The surface this nanobody covered had two parts: a set of strands studded with acidic and aromatic side chains, and a neighboring helix offering mostly nonpolar ones. It belonged to a regulator of ribonuclease activity B domain-containing protein from Paracoccaceae.

Target sequence: MFGLFKKKTRANKNDAVRKALAGYGDDGTRPRHVIHFAYAKKGGQDAAAAEEIIRRYLAPDVLEPAEVGDGIRFEQNREVASAEFDAMTDGLERDLAEIGWEYDGWECAVETGEEE

Starting nanobody: QVQLQESGGGLVQPGGSLRLSCAASGFTFSDYYMSWVRQAPGEGREWVSTINKNGSQTYYADSVKGRFTIARDNVKNTLYLLMDSLKSDDTAVYYCARTEGLSVRGRYWGQGTQVTVSS

Co-folded model of the target and the binder:
């Protein structure tokens, strides 16, 4: 119930990771390996339905069952600091929720560019 | 299969210190980043700290920088969080997590360990 306030948008969660990256010299604009997770809730549709939604938003380099739980791990190479990235994650979260799945979020390493 | 077991939590006064441990099994520990996240009562999970595979790079949330130190022992398959200068705002259940970088995910494998900072 209380998790639905406007301040807890997907973009705000994405900003938490981007702020952490920025603290280490990474503004999120360099393409990097991005790993996403989504999980079925009780009564959710099957993984094939979730995969169809995921493929509307990106062409994953990897899409496979998550190692733990009823979920999907999916991966892409891209920047994470863009309006397009936020629109994608908003769409994933919204559309997966309609079939009883939770978009759990994403992870990436810090990418500061080439060192001398 | 994958198992993460946190320990070392407890009740401390403000300004106190604790060392948390996370025993890992069921996977090749040195192949993964490891992270600490915490969850205060009635709140969502908050990322705390991340360490890369060999321990050469460490990352901290602004709220804990300078007070917390993440470390790992790849021989003992154990992750640590050394917490100094504890504040009441640090009261939470602390979870370790196997990750592949910095993460805002809400699902983690451990049962957590309670840290309570109270005068």
């Amino acid at each position: 119930m209380f998790g639905l306030f406007k301040k807890k948008t997907r973009a705000n969660k994405n900003d938490a990771v981007r702020k952490a990256l920025a603290g280490y010299g990474d503004d999120g604009t360099r393409p990097r390996h991005v790993i996403h997770f989504a999980y079925a809730k009780k009564g959710g549709q099957d993984a094939a339905a979730a995969e169809e939604i995921i493929r509307r938003y990106l062409a994953p380099d990897v899409l496979e069952p998550a190692e733990v739980g009823d979920g999907i791990r999916f991966e892409q190479n891209r920047e994470v600091a863009s309006a397009e990235f936020d629109a994608m994650t908003d769409g994933l979260e919204r559309d997966l929720a309609e079939i009883g799945w939770e978009y759990d979020g994403w992870e990436c390493a810090v990418e500061t560019g080439e060192e001398e | 299969q994958v198992q993460l077991q946190e320990s070392g939590g407890g009740l401390v006064q403000p300004g106190g210190s604790l060392r948390l441990s996370c025993a890992a099994s069921g996977f090749t520990f040195s192949d993964y980043y490891m992270s600490w996240v915490r969850q205060a009562p009635g709140e969502g999970r908050e990322w705390v700290s991340t360490i890369n595979k060999n321990g050469s790079q460490t990352y901290y949330a602004d709220s804990v920088k300078g007070r917390f130190t993440i470390a790992r022992d790849n021989v003992k398959n154990t992750l640590y969080l050394l917490m100094d200068s504890l504040k009441s705002d640090d009261t939470a259940v602390y979870y370790c997590a196997r990750t592949e970088g910095l993460s805002v995910r809400g699902r983690y494998w451990g049962q957590g360990t309670q840290v309570t900072v109270s005068s």

All structures and binding changes here were predicted by computer, and none was observed experimentally. Each trial mutated the best design so far, called the template. Residues are numbered sequentially along each chain, not by an antibody scheme.

The first trial made G101Y and S103P in the binder's CDR3 loop. G101 had grazed target E107, C108 and A109, while S103 hydrogen-bonded to E107. The bottom line was much poorer predicted binding. No reliable pose emerged, so neither mutation could be singled out.

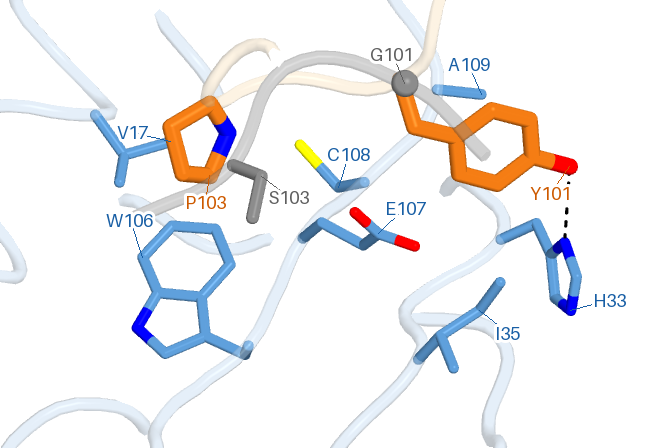
G101Y and S103P near target W106, E107 and C108, with old side chains gray, new ones orange and target residues blue. Throughout, dashed lines are the polar contacts of just the one model drawn; the text follows the consensus of the predictions, so the two can differ.

Next came E100G and R107I. Binder E100 had rested on target I35 and formed a salt bridge with R73, while binder R107 lay against target Y39 and D104 and paired with E102. Adding these mutations was expected to weaken binding greatly. The variant could not be placed with confidence, perhaps because two charge pairs were gone.

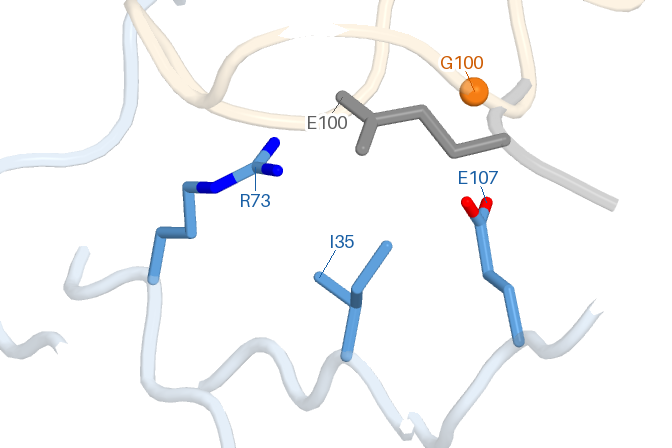
E100G, overlaid on the template's pose, with target I35, R73 and E107.

Trial 3 tried E100P alone, replacing a glutamate whose backbone also hydrogen-bonded to target E107. Against the template, the prediction came out far worse, with no dependable pose. Proline lacks both the charge and the backbone NH, and either loss might have mattered.

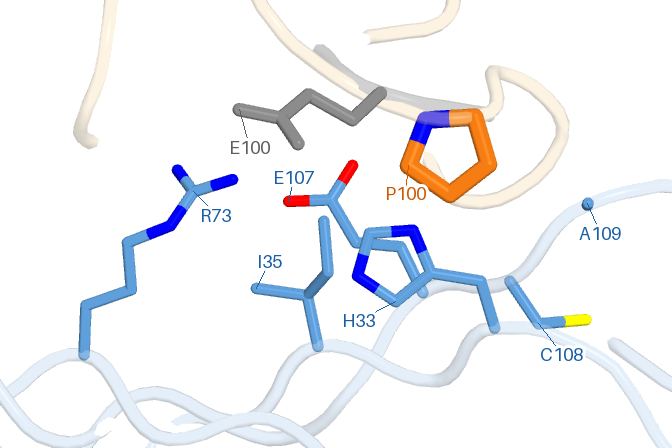
E100P beside target I35, R73 and E107.

Trial 4 combined R98L, at the binder's salt bridge to target E67, with R107H, at its bridge to target E102. For this variant, modelled association was less favorable than the template's. L98 made no lasting contact, and H107 stayed on target Y39 and D104 without bridging to E102. Losing positive charge against an acidic surface was the likely cost.

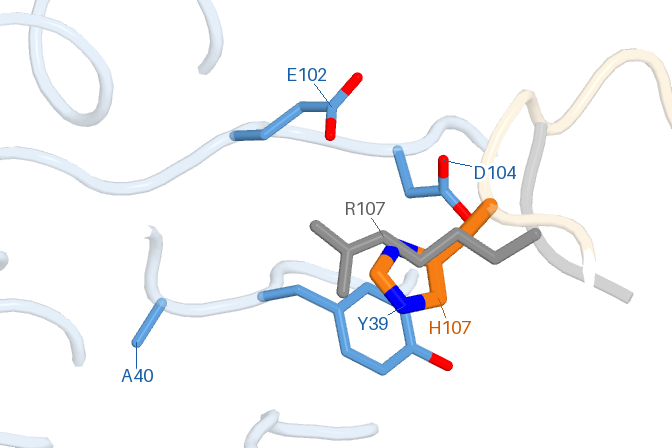
R107H with target Y39, E102 and D104.

T99A and R107F followed, changing a threonine that leaned on target E107 and the arginine over target Y39. With both made, the binder was predicted to grip far more loosely. There was no trustworthy pose to explain why, though phenylalanine could not have kept the arginine's salt bridge.

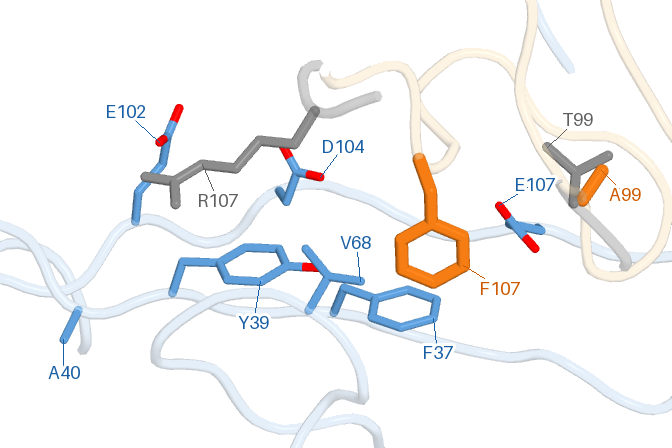
T99A and R107F, overlaid on the template's pose, with target Y39, E102 and E107.

Trial 6 paired R107V, at that same arginine, with Y59V in CDR2, where the tyrosine had touched target Y24 and V110. The computed effect on binding was a large reduction. The pose was uncertain, and shorter side chains may have loosened two separate patches at once.

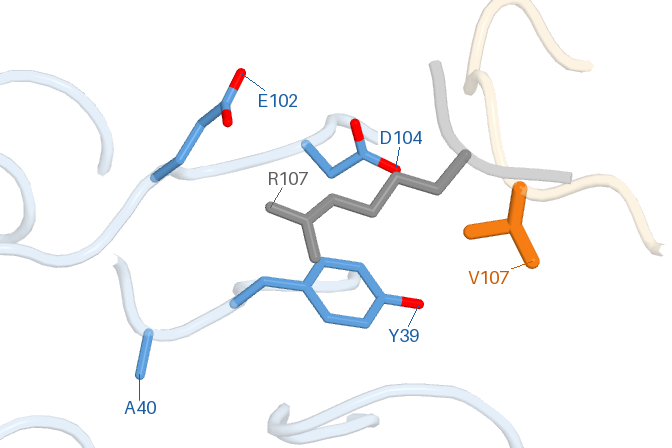
R107V near target Y39, E102 and D104.

Trial 7 made Q57E, at a CDR2 position with no regular target contact, and G101Y, at the glycine skimming target E107 to A109. The predicted verdict was much poorer binding, without a credible pose. Suspicion fell on the tyrosine shared with the first trial, though it had not been isolated.

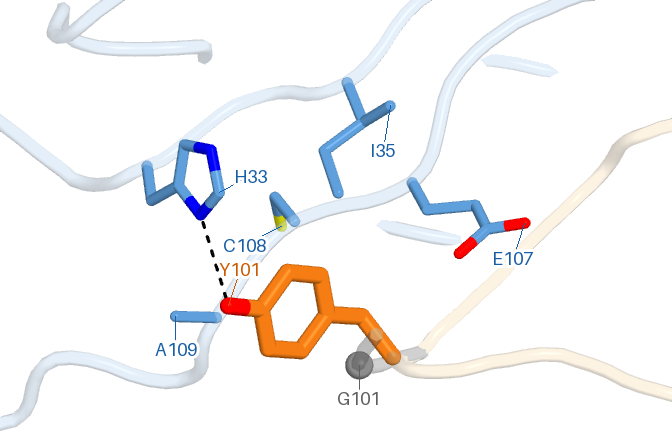
G101Y among target H33, I35 and C108.

E100P and G101Y then appeared together, replacing the partner of target R73 and the glycine next to it. Adding the pair was expected to make binding far weaker. No convincing complex formed, as with E100P alone.

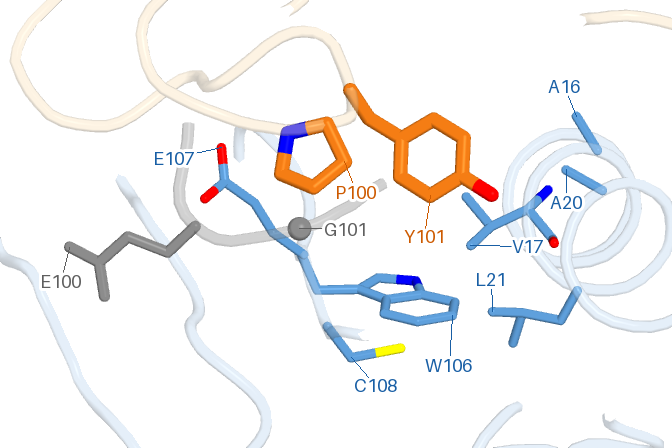
E100P and G101Y, overlaid on the template's pose, with target V17, W106 and E107.

Trial 9 made V104A, trimming a CDR3 side chain that sat on V17 of the target helix. Compared with the template, predicted binding was better, and V104A was carried forward. A104 still touched V17, but it also met target W106 and formed a backbone-to-backbone hydrogen bond with it. The smaller residue probably let the loop settle against the strand.

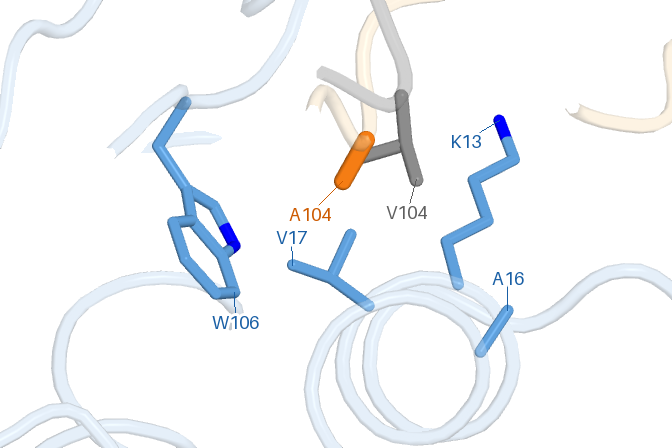
V104A with target V17 and W106.

Trial 10 combined A104T, at the new alanine on target V17 and W106, with S103G, at the serine bonded to target E107. Association was predicted to be disfavored relative to the template. T104 kept the backbone bond to W106 but touched target K13 in place of V17, and G103 lost the serine's hydrogen bond. Either change could have been responsible.

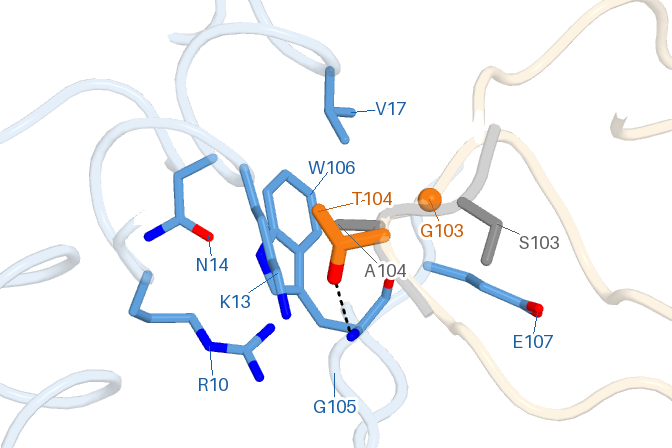
S103G and A104T near target K13, V17, W106 and E107.

G26K and R98Y both changed neighbors of target E67, which G26 in CDR1 had brushed and R98 had held in a salt bridge. Once they were made, the modelled grip was looser. K26 found no stable partner, and Y98 rested on target V68. As in trial 4, the missing salt bridge was a plausible cause.

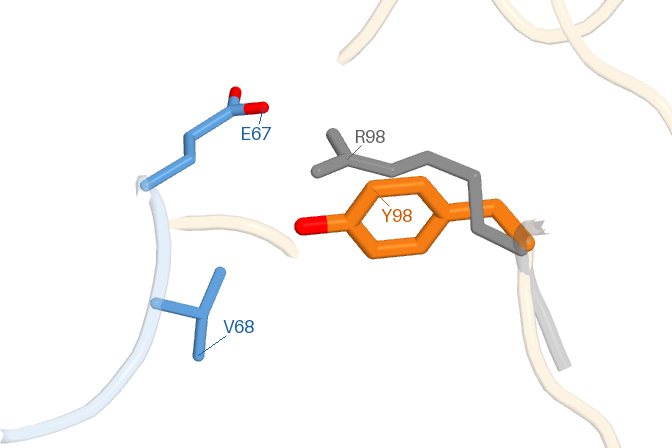
R98Y beside target E67 and V68.

Trial 12 made Y59L and G101T, replacing the tyrosine on target Y24 and V110 and the glycine beside target C108 and A109. The effect was a steep drop in predicted binding. No pose was secure, and both positions had so far changed only alongside others, leaving the cause open.

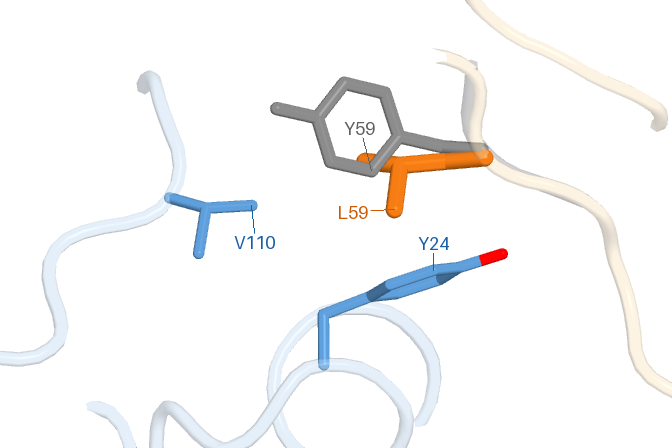
Y59L, overlaid on the template's pose, with target Y24 and V110.

Trial 13 tested G101Y by itself at that lightly touching glycine. The upshot was much poorer computed binding. Y101 made plenty of contacts, hydrogen-bonding to target H33 and pressing against I35, C108 and A109. Elsewhere, however, binder S103 and R105 lost hydrogen bonds to target E107 and Y39, and binder R107 lost its bridge to target E102. The ring seemed to fit only by disturbing the rest of the loop.

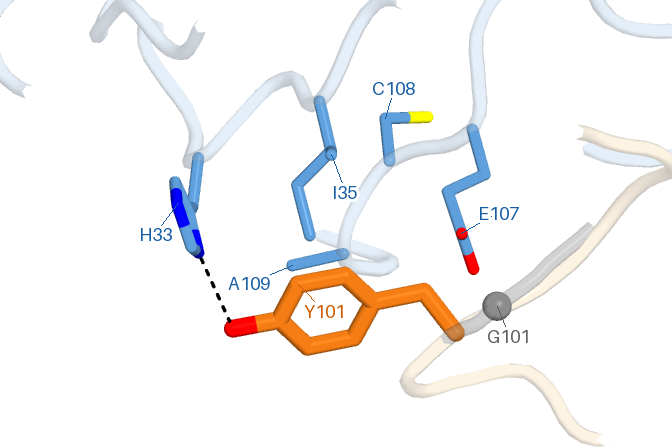
G101Y with target H33, I35, C108 and A109.

Trial 14 joined Q57E, at the uninvolved glutamine, with R105P. That arginine had lain on target F37, hydrogen-bonded to Y39 and formed salt bridges with D104 and E107. For the binder carrying both, predicted association was favored, and it became the template.

P105 nestled against target F37, G105, W106 and E107, while E57 stayed out of steady contact. Binder G101 and S103 gained hydrogen bonds to target E107 and W106, respectively, though S103 gave up its bond to E107. Framework R45 took over the pairing with target D104. Proline may have stiffened the loop in a shape suited to the strand.

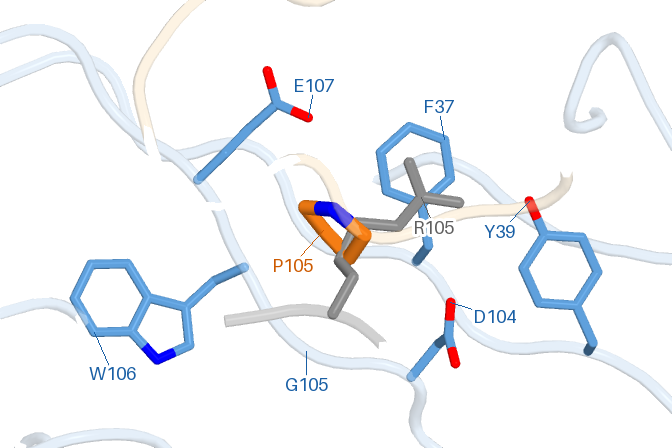
R105P with target F37, D104, W106 and E107.

Trial 15 made L102V and S103G. Binder L102 had touched target A20 and V110 and shared a backbone hydrogen bond with C108, while S103 touched target V17 and bonded to W106. With these mutations, the binder was predicted to grip far more tightly, and both were kept.

The pose shifted. V102 retained the C108 bond and now met target L21, while G103 made only glancing contact. Framework R45, E46 and W47 gained contacts with target K13, K8 and A16, respectively, although binder Y60 lost its bond to target Y24 and P105 left target F37 and G105. A slimmer loop perhaps let the framework approach the helix. S103G had also been part of the setback in trial 10, so glycine could not simply be given the credit.

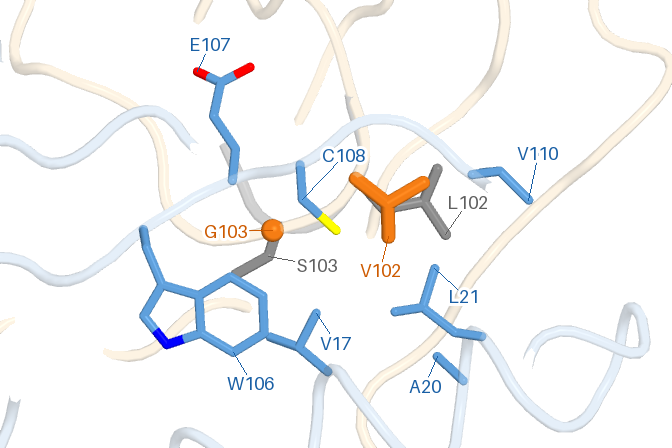
L102V and S103G near target V17, A20, L21 and C108.

E57Q then restored the original glutamine at a position now touching target Y24. The computed effect on binding was about neutral, so the template kept E57. Glutamine touched Y24 too, suggesting that charge mattered little here and that R105P had driven the gain in trial 14.

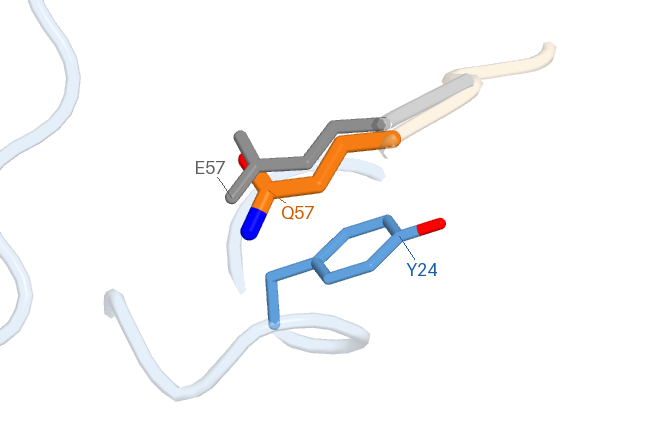
E57Q beside target Y24.

Trial 17 made T99K, where the threonine lay against target E107. The bottom line was far poorer predicted binding. K99 formed a salt bridge with E107, but binder R45 lost its bond to target K13, and W47 came off target A16 and V17. Accommodating the long lysine may have tipped the framework away from the helix.

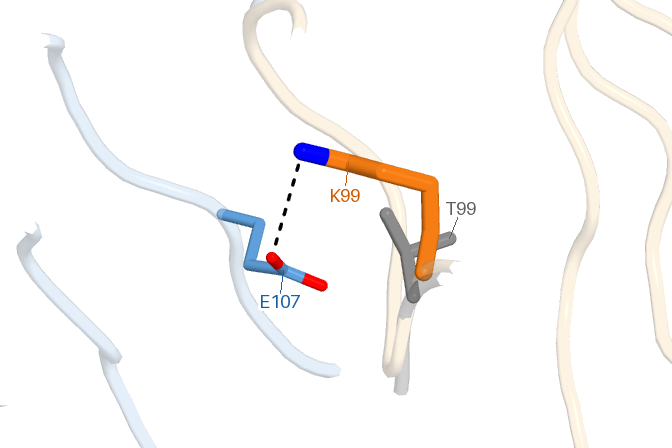
T99K beside target E107.

The best design was therefore the one from trial 15, carrying Q57E, L102V, S103G, V104A and R105P. It was predicted to bind far better than the starting nanobody, with a confidently modelled interface.

Final sequence: QVQLQESGGGLVQPGGSLRLSCAASGFTFSDYYMSWVRQAPGEGREWVSTINKNGSETYYADSVKGRFTIARDNVKNTLYLLMDSLKSDDTAVYYCARTEGVGAPGRYWGQGTQVTVSS

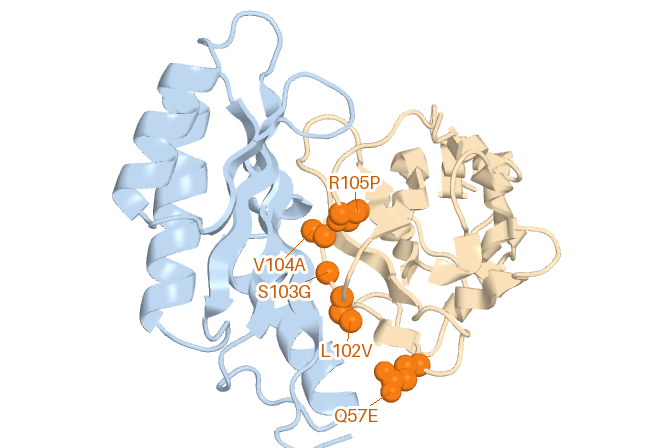
The final complex, with the target pale blue, the binder pale orange and side chains that differ from the start as orange spheres.

For this target, the predictions favored a compact CDR3 whose backbone hydrogen-bonded along target W106 to C108. That meant glycine at binder position 101, valine and glycine together at 102 and 103, alanine at 104 and proline at 105. Charged side chains flanked this stretch: binder R98 paired with target E67, binder E100 with target R73, and binder R107 with target E102 and D104. On the helix, the binder's aromatic W47 and Y59 covered target A16, V17, A20 and Y24, while position 57 accepted either glutamate or glutamine.

The predictions argued against bulk at binder position 101, proline at 100 and lysine at 99. Replacing binder Y59, R98 or R107 also went badly, though always alongside another mutation. Above all, they disfavored gaining a local contact at the expense of the loop's fit on the strand or the framework's hold on the helix.